Mutational study of a nanobody designed against a GH36 C-terminal domain

The only tryptophan in the target sequence lay on a strand at the binding site, among phenylalanines and other nonpolar side chains, with charged residues toward the margins. The target was a GH36 C-terminal domain-containing protein from Lactobacillus, possibly a single domain of it, and the binder was a 126-residue nanobody (VHH). All structures and binding outcomes described here were computed rather than measured.

Target sequence: MRHLIQFGDFYRLKSPFSSNQAAWNFVSKDQKEVLVMNFNIMSQAQPVFTQTKLYGLNPDLDYRDENTGQIYGGNELMEVGYYDSVMKQDFAAEVKYFVAVD

Starting nanobody: QVQLVESGGGLVQAGGSLRLSCAASGRTLRNYVVGWFRQAPGKEREIVGAIIVRRGRAYYADSVRGRVTISRDYAQNTVYLQMNSLKPEDTAVYYCAAVRLYPDDPRPSGVRKAYWGQGTQVTVSS

Predicted structure:
Amino acid sequence: MRHLIQFGDFYRLKSPFSSNQAAWNFVSKDQKEVLVMNFNIMSQAQPVFTQTKLYGLNPDLDYRDENTGQIYGGNELMEVGYYDSVMKQDFAAEVKYFVAVD
Amino acid sequence: QVQLVESGGGLVQAGGSLRLSCAASGRTLRNYVVGWFRQAPGKEREIVGAIIVRRGRAYYADSVRGRVTISRDYAQNTVYLQMNSLKPEDTAVYYCAAVRLYPDDPRPSGVRKAYWGQGTQVTVSS
């Protein structure tokens, strides 16, 4: 059976009206899974380098970035964030999937 | 390269249901995150939810929580958005977008191209 349980909290990180980018993070109810979606919404010639702070994580857990294998503290991701890759291409996006480590 | 086509939109009465489809061609969606988005006239595009296709894990925005379900069908290379208890404020053009999450080769940069469909109109009458 596939898991249809609706997960946790949703946070808007960037508004497309203010930054030409839109970003959100989703956190599972048990705070063990985090999906970050960061999109260039419009074709832009001037990309913005930013740190992306996350919300709703558990500060007592460490999280593994499933793309890179890097491990971050939950507190670190919320207070400092991670540095976005520079998105210069039309329709560029960066998706991060973090999973709590045991 | 992935091409996405949304379908299933239309006119529906408040309280009704619709299932939208995001059919993909070119590549399997197995290694992608597929997001559903909507945009009403004069409003910013907002996310409705997303699914990590390989894992079958779906996440939903607060504005639609409890009323929508995102699922996938590997054989048809399609992601669905089931919307129930529709309200007039759900009236919008609905888009799907796909972004590769699991690369074939290890890459330190997470930047990918987002592939967007053309959208399908949903109109909810009172």

Residues were numbered sequentially along each chain, not by an antibody convention. In the starting model, the nanobody's framework covered that tryptophan, W24, along with target F10, F26 and F39. CDR2 lay against target E33, L35 and Y97, while CDR3 paired its backbone with the target strand carrying F91 and A93. Every mutation was made in the nanobody, and each candidate was built from and compared with the working design, the best sequence up to that point.

(1) In the R55T+V111I+R112Y variant, binding was predicted to be weaker than in the starting design. In CDR2, R55 had formed a salt bridge with target E33 and both hydrogen-bonded to and packed against target Y97, whereas the short threonine made no lasting contact. In CDR3, I111 stayed against target S85 but exchanged M87 for V86, and Y112 retained the backbone hydrogen bond to target A93. Losing the arginine's contacts was a plausible cause, although the three mutations could not be separated. None was kept.

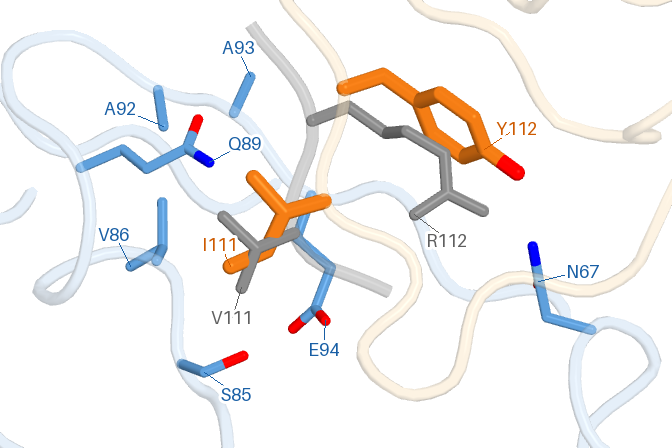
V111I and R112Y are shown near target S85, V86 and A93, with old side chains in gray, new ones in orange and target residues in blue. Only one of the repeated predictions is pictured each time, with dashes for its possible hydrogen bonds; some don't hold up in repeat predictions, and the text doesn't count them.

(2) With R57Y, predicted binding suffered. This CDR2 arginine had also formed a salt bridge with target E33, and the uncharged tyrosine instead packed against target F10 in a shifted pose. Nanobody V33 lost its contacts with target M37 and V95, and nanobody I47 parted from target F26. The charge pair may therefore have helped to position the binder over the nonpolar strands, and R57 was retained.

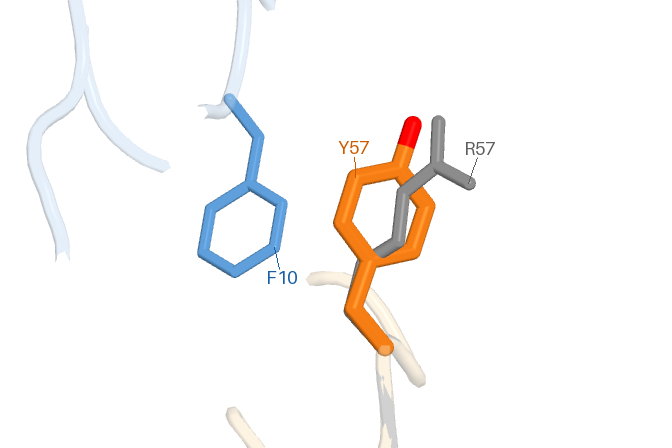
R57Y is shown with target F10, the old binder laid onto the new pose.

(3) The sequence containing R100I+P108G+R112Y bound the target more tightly in the prediction. The three CDR3 mutations changed little directly: I100 grazed target V95 where arginine had made no steady contact, G108 gave up the proline's faint contact with target T68, and Y112 kept the backbone bond to target A93. Elsewhere, nanobody D62 came to rest against target F10, and nanobody S109 gained a backbone hydrogen bond to target S85. A subtle resettling of the loop was possible, but no single mutation could be credited. This candidate became the working design.

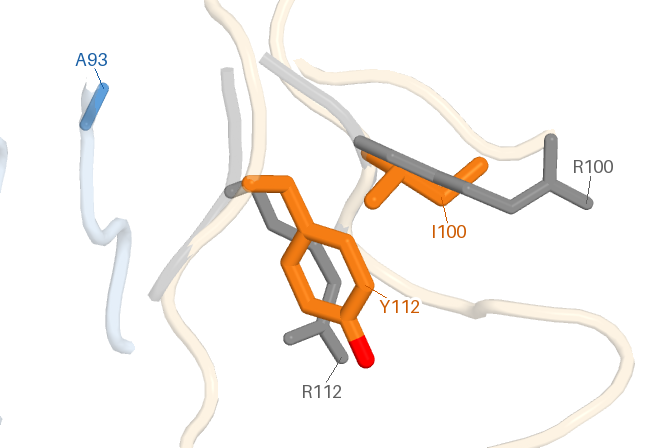
R112Y and R100I are shown with target A93.

(4) For I52P+R57G+G110N, the predicted outcome was a large loss of affinity. In CDR2, I52 had packed against target L35 and Y97, and R57 had paired with target E33. In the different pose that resulted, P52 met target F39 and G57 formed a backbone bond with target F91. In CDR3, position 110 went from brushing target A93 and E94 to packing and hydrogen bonding with target Y11 and R12. These contacts belonged to another binding arrangement and said little about the individual mutations, all of which were discarded.

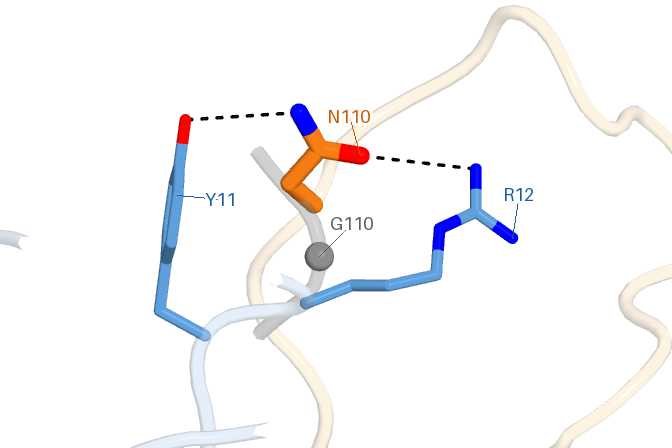
G110N is shown with target Y11 and R12, the old binder laid onto the new pose.

(5) The Y112R reversion was expected to bind the target about as well as the working design. Either residue formed the same bond with target A93, a main-chain interaction that makes few demands on the side chain, although nanobody E44 lost a contact with target P16. The gain in candidate 3 thus probably came from R100I, P108G or both. Y112 stayed in the working design.

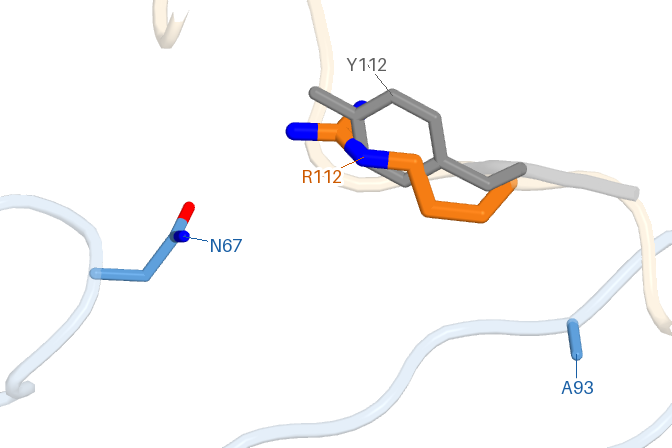
Y112R is shown with target N67 and A93.

(6) Examined next, R55G was predicted to reduce binding. Glycine removed the salt bridge to target E33 and all contact with target Y97. Nanobody A50, S109 and V111 also lost their interactions with target M37, S85 and M87, respectively. This single mutation supported the inference that the long, charged side chain secured CDR2, and it was not adopted.

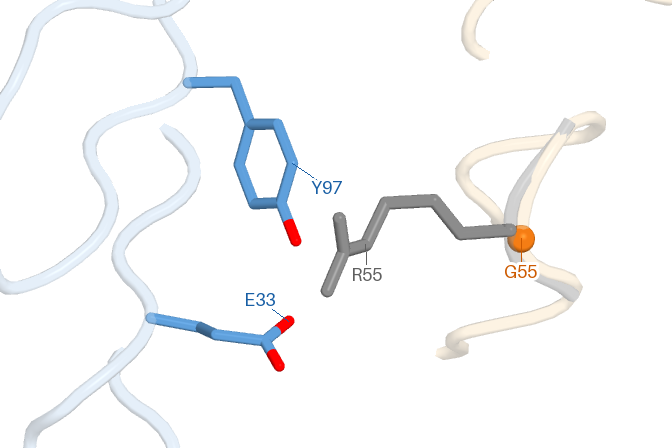
R55G is shown with target E33 and Y97.

(7) In the Y102W variant, the modelled association was about as strong as in the working design. The CDR3 tyrosine had only skimmed target Y97, whereas the larger indole packed against it and hydrogen-bonded to the backbone of target E66. The added contacts did not explain the unchanged outcome, and Y102 was retained.

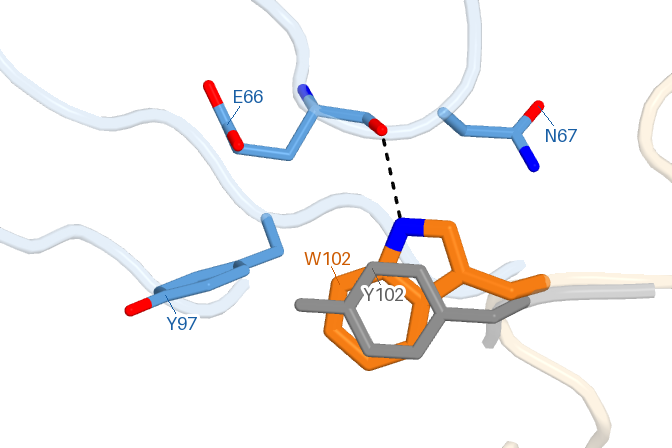
Y102W is shown with target E66, N67 and Y97.

(8) As for I100H, computed binding declined. The isoleucine's light contact with target V95 disappeared, nanobody A50 left target M37, and nanobody D62 came close to the similarly charged target D9. Since position 100 scarcely reached the target, its effect was probably indirect, perhaps through the shape of CDR3. The isoleucine remained.

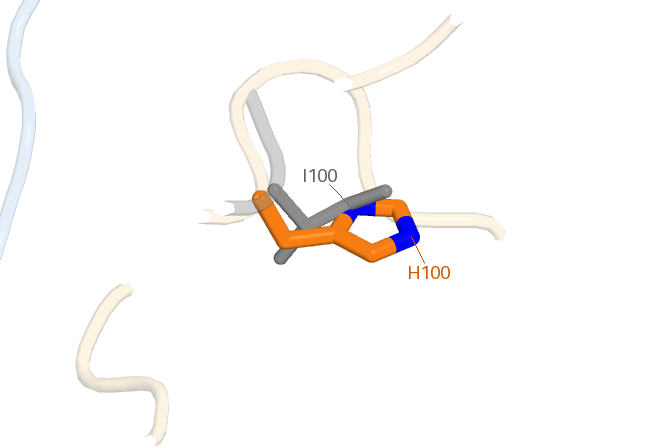
I100H is shown with no target residue close enough to be drawn.

(9) The sequence containing R55T+I100R+V111I was predicted to bind more loosely. T55 again lacked the arginine's contacts with target E33 and Y97, R100 grazed target V95 much as isoleucine had, and I111 kept target S85 and E94 but lost M87. Nanobody R65 gained a salt bridge with target D9, while nanobody A50, S109 and W116 lost contacts with target M37, S85 and F91, respectively. The result agreed with the earlier losses at position 55 without isolating that cause, and the candidate was set aside.

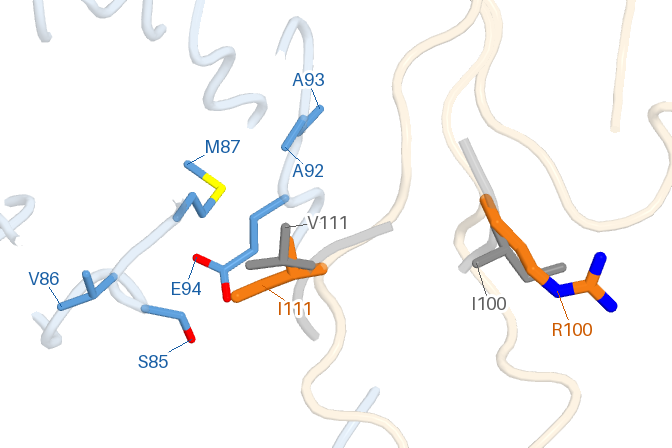
V111I and I100R are shown with target S85, V86, M87 and A92 to E94.

(10) For R57M+A97L+L101I, the prediction was a large loss of affinity. Previously, R57 had paired with target E33, nanobody A97 in CDR3 had just reached target F39, and L101 had packed against target V95 and Y97 with a backbone hydrogen bond to target N67. The variant could not be placed on the target with confidence, so neither its contacts nor the responsible mutation could be identified. The working design was unchanged.

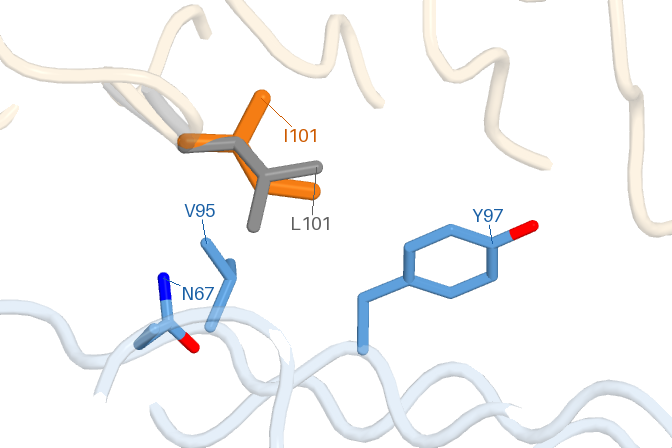
L101I is shown with target N67, V95 and Y97, the variant laid onto the earlier design's pose.

(11) The A114W variant was expected to bind the target far worse. The CDR3 alanine had packed against target F39 while its backbone bonded to that of target F91. Tryptophan spread across target M37, F39, A93 and V95, but the backbone bond was lost, as were the contacts of nanobody V33, F37 and D62 with target M37, F39 and F10, respectively. The bulky ring probably wedged apart surfaces that already fitted, even though its nonpolar character suited its neighbors. A114 was kept.

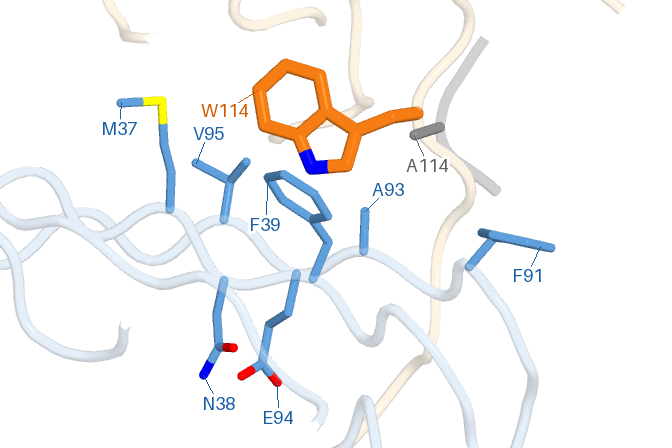
A114W is shown with target M37, F39, F91, A93 and V95.

(12) Assessed on its own, I52V was predicted to enhance binding. Valine, one carbon smaller, preserved the packing against target L35 and Y97. Nanobody Y59, also in CDR2, transferred its hydrogen bond from target E33 to Y97 and packed against that ring. The smaller side chain may have given Y59 room to settle there, and I52V entered the working design.

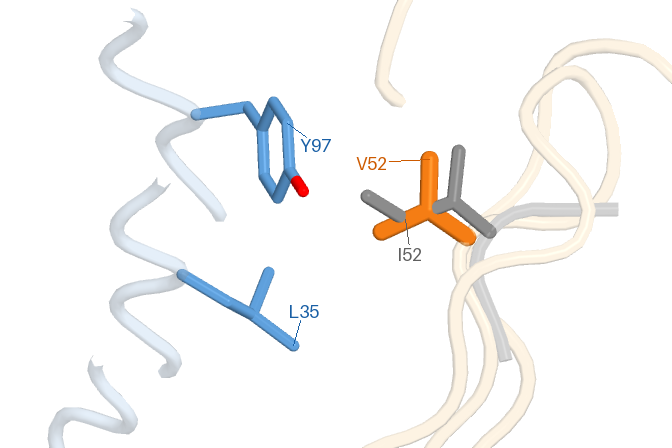
I52V is shown with target L35 and Y97.

(13) In the R57K variant, predicted binding was about as strong as before. Lysine maintained the salt bridge with target E33, and nanobody Y102 gained a hydrogen bond to target E66. Set beside R57Y, this suggested that a long, positively charged side chain mattered more than arginine specifically. The working design kept R57.

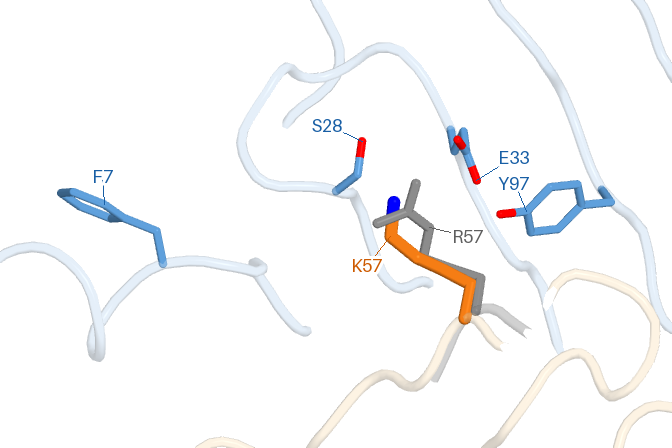
R57K is shown with target S28, E33 and Y97.

(14) With R55F, modelled binding weakened. In the working design, R55 formed salt bridges with target E33 and E66 and packed against target Y97, and phenylalanine preserved only the packing. Among other changes, nanobody Y59 regained its bond to target E33, while nanobody I47 and A50 both lost target M37. Contact with the tyrosine apparently could not replace the charge, and the mutation was dropped.

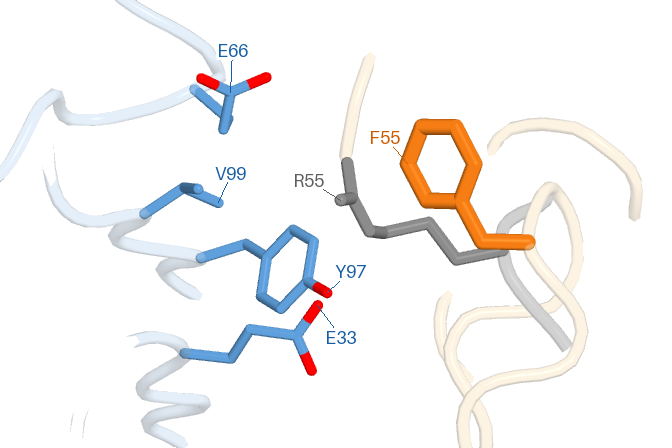
R55F is shown with target E33, E66, Y97 and V99.

(15) The sequence containing V111A was predicted to bind the target more tightly. Alanine kept the CDR3 contact with target M87 but relinquished S85, and nanobody W116 lost its packing against target F91. These losses did not account for the gain. A small side chain may have sat more easily against the target loop, an idea compatible with the two I111 candidates, though both carried other mutations. V111A was carried forward.

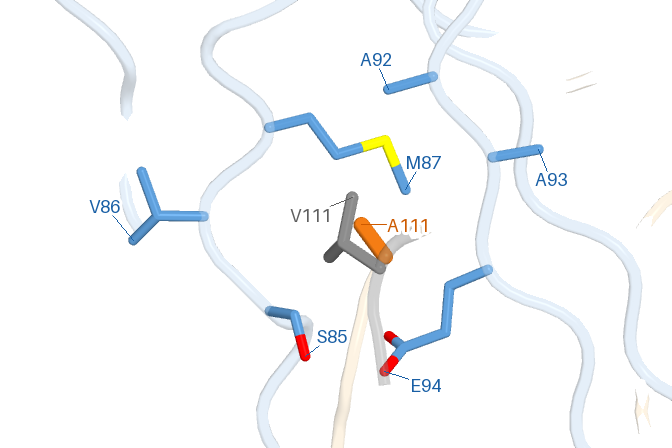
V111A is shown with target S85, V86, M87 and A92 to E94.

(16) For L101I alone, the computed outcome was a large loss of affinity. Leucine had packed along target V95, K96 and Y97, whereas its isomer kept only V95 and the backbone bond to target N67. Nanobody Y59 also left target Y97 and returned to E33. Branching nearer the backbone probably prevented isoleucine from reaching along the strand, which may also have contributed to the result for candidate 10. L101 was retained.

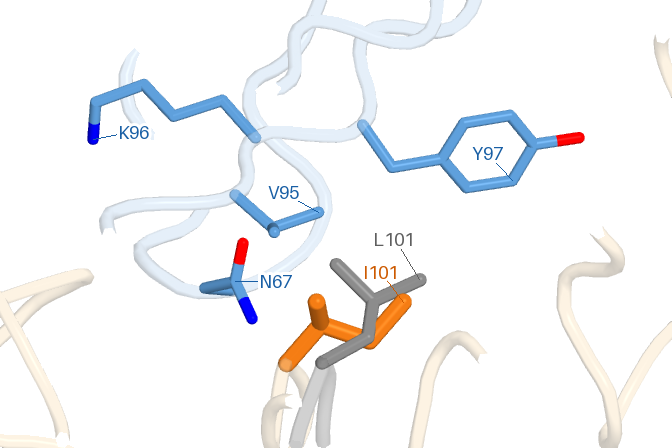
L101I is shown with target N67, V95, K96 and Y97.

The best design overall was candidate 15, which differed from the start by I52V+R100I+P108G+V111A+R112Y. It was predicted to bind far better than the starting nanobody, with moderate confidence in the modelled interface.

Final sequence: QVQLVESGGGLVQAGGSLRLSCAASGRTLRNYVVGWFRQAPGKEREIVGAIVVRRGRAYYADSVRGRVTISRDYAQNTVYLQMNSLKPEDTAVYYCAAVILYPDDPRGSGAYKAYWGQGTQVTVSS

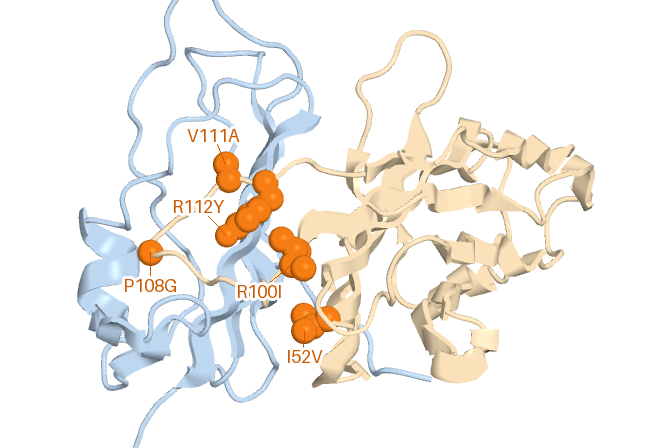
The final complex is shown with the target in pale blue, the nanobody in pale orange and the side chains that differ from the start as orange spheres.

Taken together, the predictions favored a binder that covered the target's nonpolar strands closely and met its acidic margin with positive charge. Nanobody V33, F37, I47, A50, V99 and W116, which were never varied, supplied nonpolar cover for target F10, W24, F26, L35, M37, F39 and V95, and nanobody E44 paired with target R12. Target E33 and E66 were best matched by arginine at nanobody position 55 and arginine or lysine at 57. Around target Y97, the preferred nanobody residues were valine at 52 and leucine at 101, with Y59 against the ring. Along CDR3, the models favored alanine at 111 and 114, isoleucine over histidine at 100, and intact backbone bonds to target F91 and A93, while tolerating arginine or tyrosine at 112 and tyrosine or tryptophan at 102. They argued against neutral residues at 55 or 57, isoleucine at 101, and bulk at 114, where broader packing came at the expense of the surrounding interface.